# Mutating an antibody Fv against a bacterial DUF6980 protein

The target is a bacterial DUF6980 domain-containing protein.

Target sequence: MTKHCCDQMTYHANLTCEIHKNLFDCPDKLIIFHEEDCEYGLIIHDGGSSTIEIMFCPWCGINLGY

Starting Fv, numbered sequentially along each chain (H: heavy, L: light; target residues have no prefix): VH: QVQLVQSGAEVKKPGSSVKVSCKTSGGDFSKYPTNWVRQAPGQGPEWMGRVNPKKGITNYAQKFQGRITITADKSTSTAYMELSSLTSEDTAIYYCARNLSPFQPFAFQYWGQGTLVTVSS VL: QSVLTQPPSASGTPGQRVTISCSGSSSDIRFDYVNWYQHLPGTAPKLLMSSDSDRTSGVPARFSGSKSGTSASLAISGLRSEDEADYYCASASGNTNRLVFGGGTKLTVL

Predicted starting complex, target first:
Amino acid sequence: MTKHCCDQMTYHANLTCEIHKNLFDCPDKLIIFHEEDCEYGLIIHDGGSSTIEIMFCPWCGINLGY
Amino acid sequence: QVQLVQSGAEVKKPGSSVKVSCKTSGGDFSKYPTNWVRQAPGQGPEWMGRVNPKKGITNYAQKFQGRITITADKSTSTAYMELSSLTSEDTAIYYCARNLSPFQPFAFQYWGQGTLVTVSS
Amino acid sequence: QSVLTQPPSASGTPGQRVTISCSGSSSDIRFDYVNWYQHLPGTAPKLLMSSDSDRTSGVPARFSGSKSGTSASLAISGLRSEDEADYYCASASGNTNRLVFGGGTKLTVL
Repeated sequence: MTKHCCDQMTYHANLTCEIHKNLFDCPDKLIIFHEEDCEYGLIIHDGGSSTIEIMFCPWCGINLGY
Repeated sequence: QVQLVQSGAEVKKPGSSVKVSCKTSGGDFSKYPTNWVRQAPGQGPEWMGRVNPKKGITNYAQKFQGRITITADKSTSTAYMELSSLTSEDTAIYYCARNLSPFQPFAFQYWGQGTLVTVSS
Repeated sequence: QSVLTQPPSASGTPGQRVTISCSGSSSDIRFDYVNWYQHLPGTAPKLLMSSDSDRTSGVPARFSGSKSGTSASLAISGLRSEDEADYYCASASGNTNRLVFGGGTKLTVL
């Protein structure tokens, strides 16, 4: 399991869903890591794949280092 | 292989400024922030700040805010740290450092060789 | 103010196991990952451990890290003379948004 900045980010960034193949459809999935840009996004559950970039970890508060 | 190479040692007088360079080779300079850490004699390391060349964003430790300027030149893959209003307490070895993983921005895998800055009258 | 406290020194003989502690005096490292660095005189620091217990590639398996509550530990088993160095813990503090290093532990191999 890939470790991120803290236990909470590690949990949320690695979360998978037994029910939804597309993670953007999973109501419990809140965080996605965009590998092409090396940036974290909050998932907007609008039926698409929209995200909002975050600059700080919502749990431990550190700057994500972009 | 990523390498960070710093400018040479400097002797400075109190009240002056110092500018240390850090050239990155063997990696994508623009993708990762360059961090600056110093270590004074008999003390632990001290994080000073960083610059992200891609976004142009800087972050400084509160202790150095107002005295430190960190910049990046993407065309030469070189970061610079300038510290002003020097006192003898600023005598230290200054390191640049870079994280290996974007997931852990403060776990520094790559370090420059260090630049000794001596502040004396 | 986040401060990481380490014993100023530690010692052991070749083949022994040594543990170096790291604790927050005014911060709670239960939720913040701790990294460990080895620093040999005349060289740059070397990242030994990240995320409390993840050994950096190329670091011998006799180095291990752990964290329990507000205290982190670096353990070195099968101690060797080349392990004589300064050791620093570090953690990124959310409340100050900065990296904090411990004061360091000088390890002597007798």

Every structure and outcome here is computed, not measured, and comes from comparing predicted interfaces.

## 1. What does H:Phe103Ser/L:Tyr33Asn do to the starting design?

Predicted binding is far weaker. In the starting design, H:Phe103 of CDR-H3 lies against the target's Thr2, His4 and Phe33. L:Tyr33 of CDR-L1 covers Lys3 through Asp7 and hydrogen-bonds to Asp7 and Thr10.

The mutant cannot be placed reliably on the target. Losing two aromatic rings probably removes too much contact surface, though their effects cannot be separated. The starting design remains the template, meaning the best design so far.

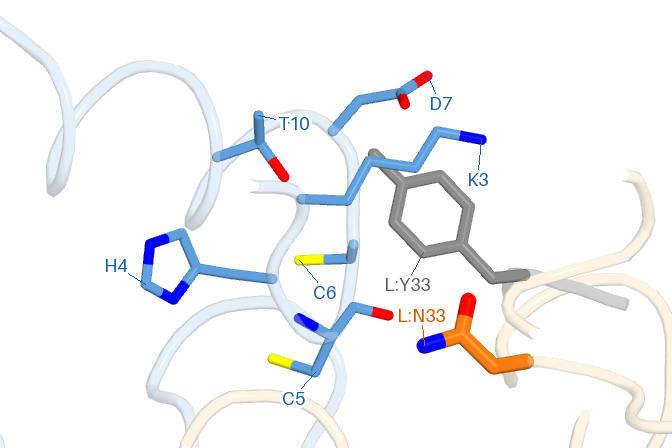
L:Tyr33Asn beside target Lys3 to Asp7 and Thr10, with the old side chain gray, the new one orange and target residues blue. In every panel, a dashed line is a polar contact in that particular model; the text goes by what most predictions agree on, which may be fewer bonds.

## 2. How does H:Phe103Glu/L:Asp32His fare?

The modelled interface improves. H:Glu103 still meets Thr2, His4 and Phe33, although its backbone hydrogen bond to Cys5 disappears. In CDR-L1, L:Asp32 only grazes Cys60, whereas histidine rests against it and bonds to its backbone.

That new bond may outweigh the losses, or position H:103 may suit a polar tip. Both mutations enter the template.

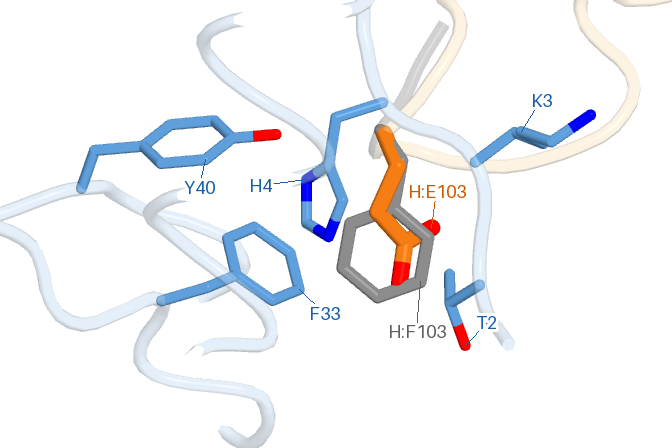
H:Phe103Glu among target Thr2, Lys3, His4, Phe33 and Tyr40.

## 3. What follows from H:Asn59Pro/L:Phe31Gly?

The calculation disfavors this mutant. H:Asn59 in CDR-H2 gives up a faint contact with Asn63, while position L:31 in CDR-L1 stays at the fringe of Cys6 and Cys60.

These small differences do not explain the result. Proline restricts a backbone and glycine loosens it, so altered loop shape is one possibility.

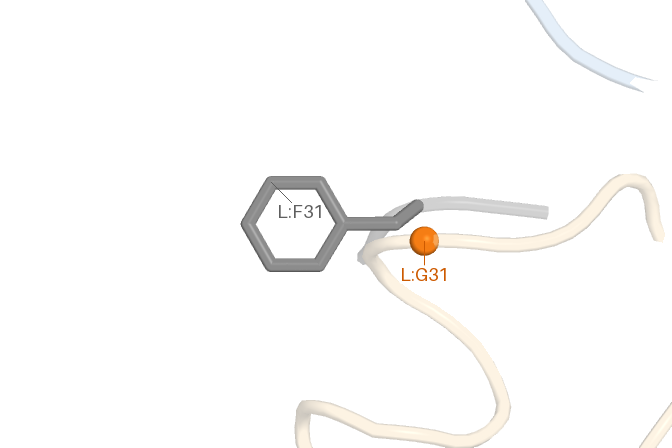
L:Phe31Gly, with no target residue close enough to be drawn.

## 4. What is the effect of H:Lys54His/L:Tyr33Asn?

By the model, the mutant is far less likely to bind, and no dependable complex emerges. In the template, H:Lys54 of CDR-H2 forms a salt bridge with Glu39 and bonds to the Asp37 backbone. Histidine is shorter and mostly uncharged.

L:Tyr33Asn has now accompanied two collapses, which casts suspicion on the missing ring without isolating it.

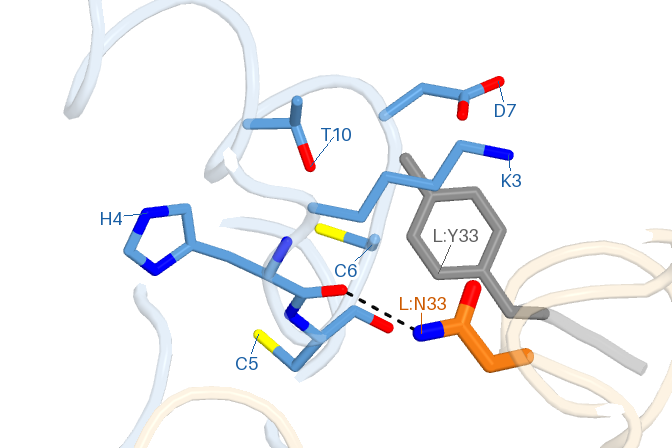
L:Tyr33Asn next to target Lys3 to Asp7 and Thr10.

## 5. How does H:Lys31Phe/H:Asn52Glu compare with the template?

The modelled interface deteriorates sharply, leaving the mutant's placement uncertain. In the template, H:Lys31 of CDR-H1 skims Cys38, and H:Asn52 of CDR-H2 bonds to the Gly65 backbone while resting on Tyr66.

Removing a positive charge and adding a negative one may be costly near the target's acidic Asp37 and Glu39. Added bulk could also contribute.

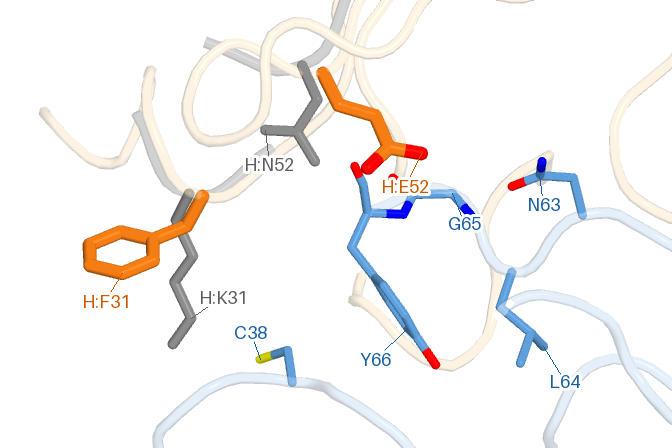
H:Lys31Phe/H:Asn52Glu laid onto the template's pose, with target Cys38 and Asn63 to Tyr66.

## 6. What happens with L:Ser51Ala/L:Asp54Gly?

Predicted binding is about the same, so the template stays. Both CDR-L2 residues contact Lys3 in the template. Alanine preserves the serine's contact, but glycine abandons the aspartate's salt bridge, and L:Asp52 comes close to the like-charged Asp7.

The salt bridge appears dispensable, as charge pairs exposed to water often are.

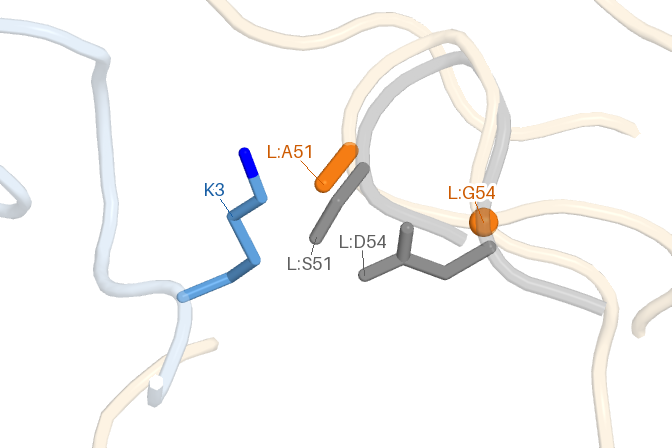
L:Ser51Ala/L:Asp54Gly around target Lys3.

## 7. Where does H:Arg50Ser/H:Pro102Leu lead?

It leads to weaker predicted binding. Serine loses the hydrogen bond from H:Arg50 in CDR-H2 to Asn63, while leucine in CDR-H3 keeps the proline's contact with Cys38.

Nearby, H:Asn52 and H:Lys54 lose their bonds to the target backbone, and the lysine's salt bridge moves from Glu39 to Asp37. This suggests a shift in how the heavy chain sits, which either mutation could cause.

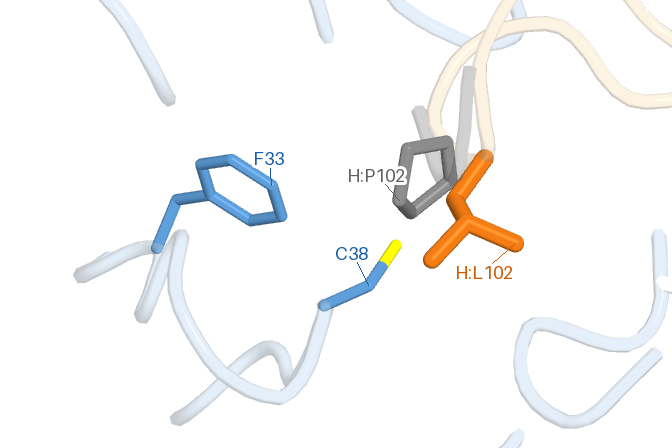
H:Pro102Leu beside target Phe33 and Cys38.

## 8. What comes of H:Asn52Ser/H:Asn59Gly?

The calculation has no clear preference, and neither mutation is kept. H:Ser52 reproduces the asparagine's bond to the Gly65 backbone and its contact with Tyr66. Glycine at H:59 loses only a marginal contact with Asn63, and H:Lys55 gains contacts with Met55 and Tyr66.

A small, neutral polar side chain seems sufficient at H:52.

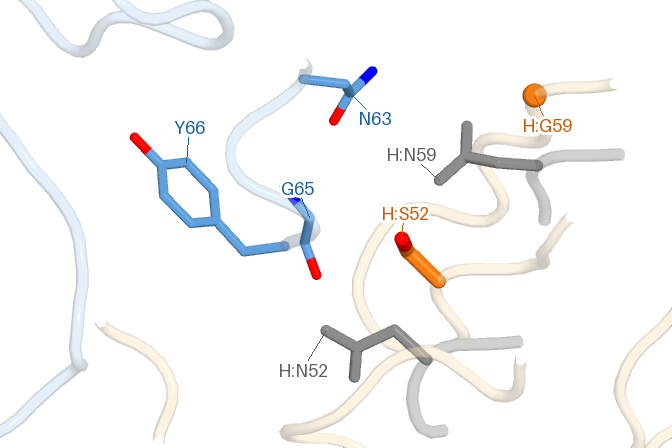
H:Asn52Ser/H:Asn59Gly near target Asn63, Gly65 and Tyr66.

## 9. How does the model respond to H:Ile57Leu/H:Glu103Leu?

It finds the mutant less likely to bind. H:Ile57 in CDR-H2 sits against Tyr66, which leucine scarcely reaches. H:Leu103 keeps His4 and Phe33, adds Cys38 and restores the backbone bond to Cys5, but loses Thr2. L:Tyr33 also loses contact with Lys3 and His4.

A looser hold on either end of the target chain could account for the decline.

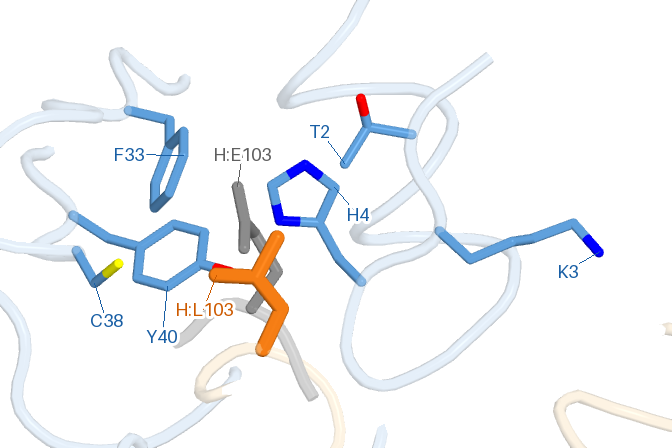
H:Glu103Leu among target Thr2 to His4, Phe33, Cys38 and Tyr40.

## 10. What does H:Glu103Gln/L:Ser93Asp do?

Predicted binding is stronger. Glutamine retains Thr2, His4 and Phe33 and recovers the backbone bond to Cys5. It has glutamate's reach without the charge, which may suit a site near the target's Glu35.

Position L:93 in CDR-L3 makes no lasting target contact before or after. However, L:Asn97 in that loop gains a bond to the Gly61 backbone and a contact with Ile62, so an indirect contribution is possible. Both mutations join the template.

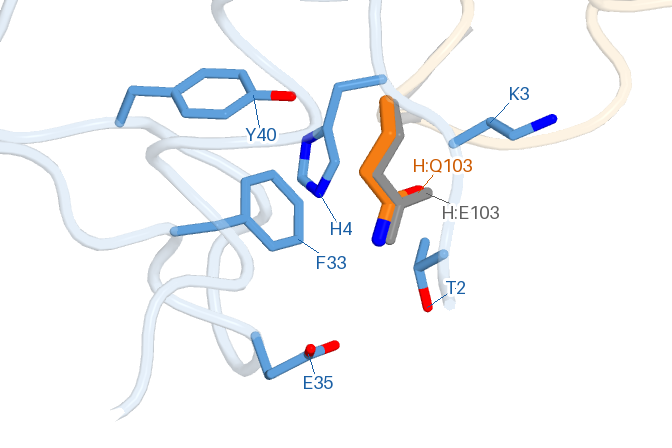
H:Glu103Gln among target Thr2 to His4, Phe33, Glu35 and Tyr40.

## 11. What is the result of L:Ser51His/L:Asn97Asp?

This pair is strongly disfavored by the calculation. Histidine still touches Lys3. Aspartate holds on to Asn63 but loses the Gly61 bond and the Ile62 contact. H:Arg50 also releases the Asn63 backbone, and H:Gln104 leaves Lys3 and His4.

Unlike an amide, a carboxylate cannot donate a hydrogen bond to a backbone carbonyl, which may explain the loss at Gly61. The bulkier histidine could share the blame.

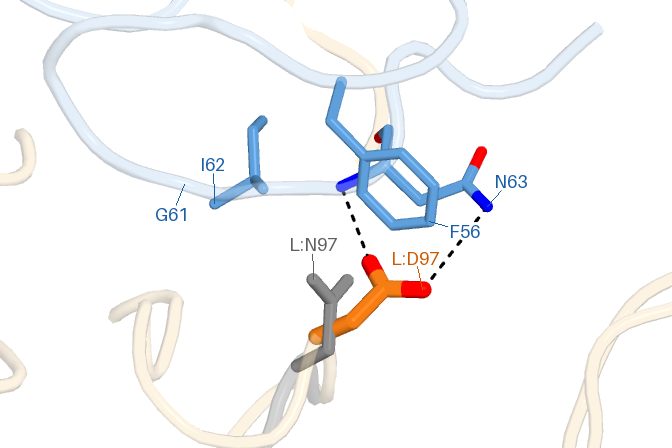
L:Asn97Asp beside target Phe56 and Gly61 to Asn63.

## 12. How does H:Arg50Ser/H:Asn59Asp turn out?

The modelled interface is about as good as before, and the template is retained. Serine drops the arginine's bonds to Asn63, and position H:59 still only brushes that residue. L:Asn97 loses its hydrogen bonds but now lies against Gly61, while H:Phe106 reaches Ile62.

The new packing may compensate. H:Arg50 appears replaceable here, which points tentatively to H:Pro102Leu as the liability in mutant 7.

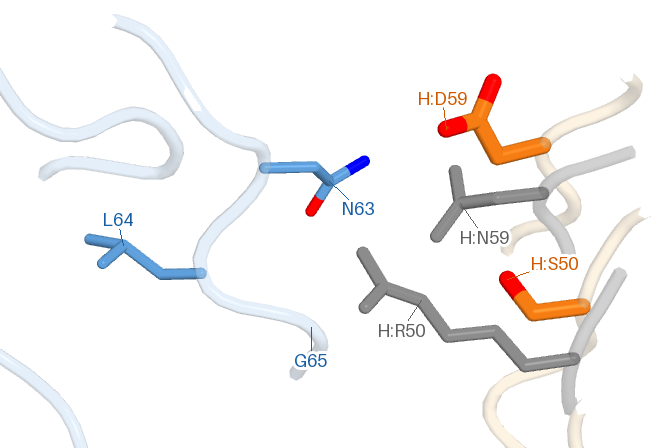
H:Arg50Ser/H:Asn59Asp near target Asn63, Leu64 and Gly65.

## 13. What about H:Lys55Arg/H:Gln103Leu?

The modelled interface deteriorates. Arginine in CDR-H2 preserves the lysine's salt bridges to Glu39 and Glu53 and touches Tyr66, a contact that H:Asn52 loses. Leucine keeps His4, Phe33 and the Cys5 backbone bond but again misses Thr2.

The parallel with mutant 9 suggests that leucine suits H:103 poorly, though the arginine may also matter.

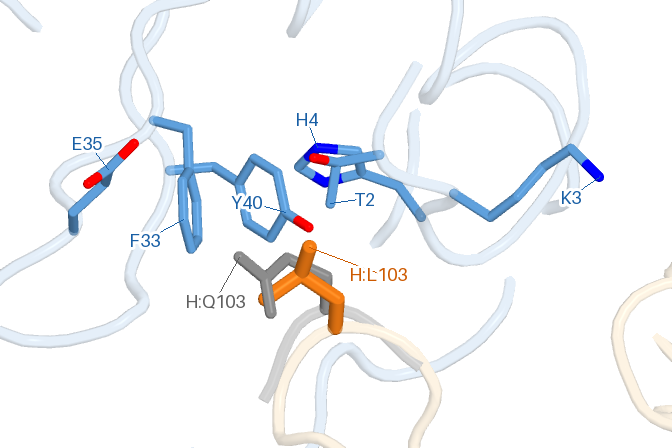
H:Gln103Leu with target Thr2 to His4, Phe33, Glu35 and Tyr40.

## 14. How does H:Gln103Val/L:Asp54Glu perform?

Binding is predicted to be weaker. Short, branched valine maintains His4, Phe33 and the Cys5 backbone bond, yet it too loses Thr2. L:Glu54 touches Lys3 without forming the aspartate's salt bridge.

Since mutant 6 tolerates the loss of that bridge, valine is the likelier cause.

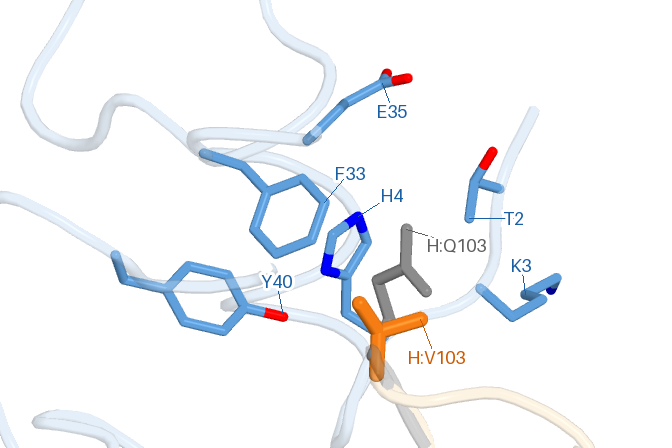
H:Gln103Val with target Thr2 to His4, Phe33, Glu35 and Tyr40.

## 15. What does the calculation make of H:Gln103Phe/L:Tyr33Asp?

It disfavors the mutant heavily and finds no trustworthy arrangement of the complex. Phenylalanine at H:103 makes the same contacts in the starting design as glutamine does in the template, so it seems unlikely to cause this alone.

Aspartate at L:33 lacks the ring that spans Lys3 through Asp7. It would also put a negative charge near Asp7, where tyrosine offers a hydrogen bond.

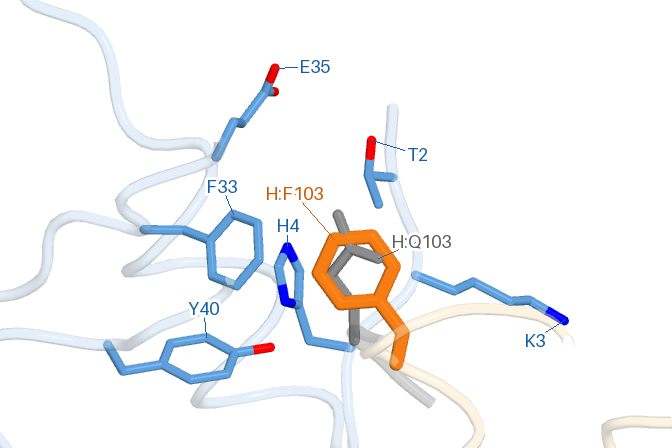
H:Gln103Phe with target Thr2 to His4, Phe33, Glu35 and Tyr40.

## 16. What changes with H:Pro102Lys/L:Asp54Asn?

The mutant is much less likely to bind, by the model. Lysine keeps Cys38 and adds Phe33, while asparagine reduces the Lys3 salt bridge to a glancing contact. Despite some gains elsewhere, H:Gln104 loses His4, H:Pro105 loses Ile62, and H:Arg50 loses its bond to the Asn63 backbone.

Both replacements of H:Pro102 accompany a decline, so its rigid ring may hold CDR-H3 in a useful shape.

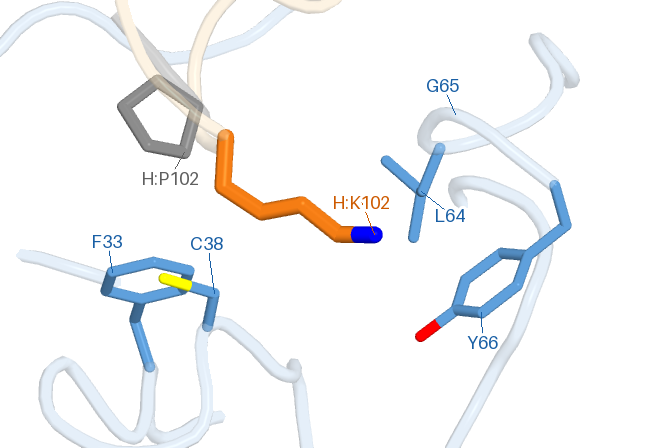
H:Pro102Lys near target Phe33, Cys38 and Leu64 to Tyr66.

## 17. How does L:Asp54Ile/L:Asn97Gln fare?

Predicted binding is essentially unchanged, and the template stands. Isoleucine trades the salt bridge for simple contact with Lys3. Glutamine preserves the bonds to the Gly61 and Asn63 backbones, stays against Ile62 and reaches Phe56.

Set beside mutant 11, this suggests that the amide matters more at L:97 than the exact length of the side chain.

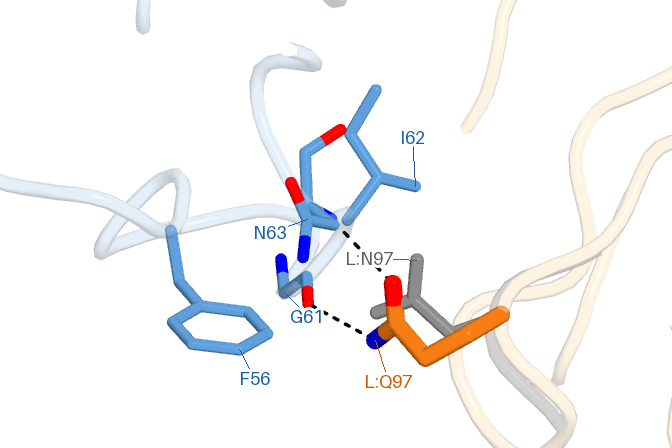
L:Asn97Gln beside target Phe56 and Gly61 to Asn63.

## Which design comes out on top?

Mutant 10 is the overall best, carrying H:Phe103Gln/L:Asp32His/L:Ser93Asp relative to the start. Its predicted binding is far stronger than the starting design's, and its interface is modelled with moderate confidence.

Final sequence: VH: QVQLVQSGAEVKKPGSSVKVSCKTSGGDFSKYPTNWVRQAPGQGPEWMGRVNPKKGITNYAQKFQGRITITADKSTSTAYMELSSLTSEDTAIYYCARNLSPQQPFAFQYWGQGTLVTVSS VL: QSVLTQPPSASGTPGQRVTISCSGSSSDIRFHYVNWYQHLPGTAPKLLMSSDSDRTSGVPARFSGSKSGTSASLAISGLRSEDEADYYCASADGNTNRLVFGGGTKLTVL

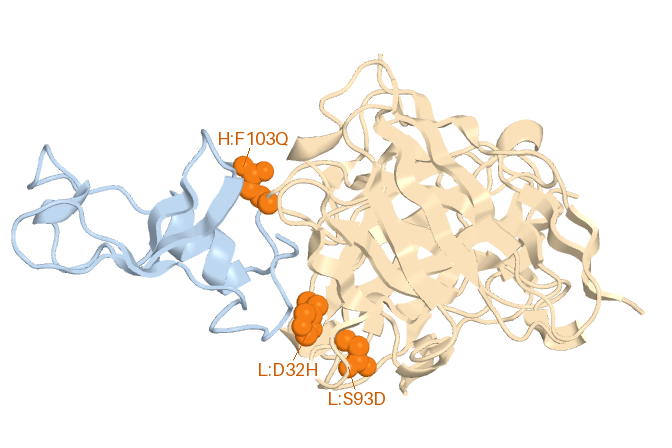
The final complex, with the target pale blue, the binder pale orange and the side chains that differ from the start as orange spheres.

## What does this target want from a binder?

Because the mutations come in pairs, preferences at single positions are inferences. Near the target's N-terminus, the predictions favor tyrosine at L:33, lying along Lys3 to Asp7 and bonding to Asp7 and Thr10. At H:103 they favor a side chain that reaches Thr2 as well as His4 and Phe33, with neutral glutamine in the best design.

Exposed target backbone appears to suit hydrogen-bonding partners: histidine at L:32 for Cys60, an amide at L:97 for Gly61 and Asn63, and asparagine or serine at H:52 for Gly65. The favored designs also keep proline at H:102 and positive charges at H:54 and H:55, facing the acidic patch of Asp37, Glu39 and Glu53. H:Arg50 and L:Asp54 seem more negotiable, despite their polar contacts.

The predictions argue against small polar replacements for L:Tyr33, leucine or valine at H:103, replacing H:Pro102, and acidic side chains at H:52 or L:97.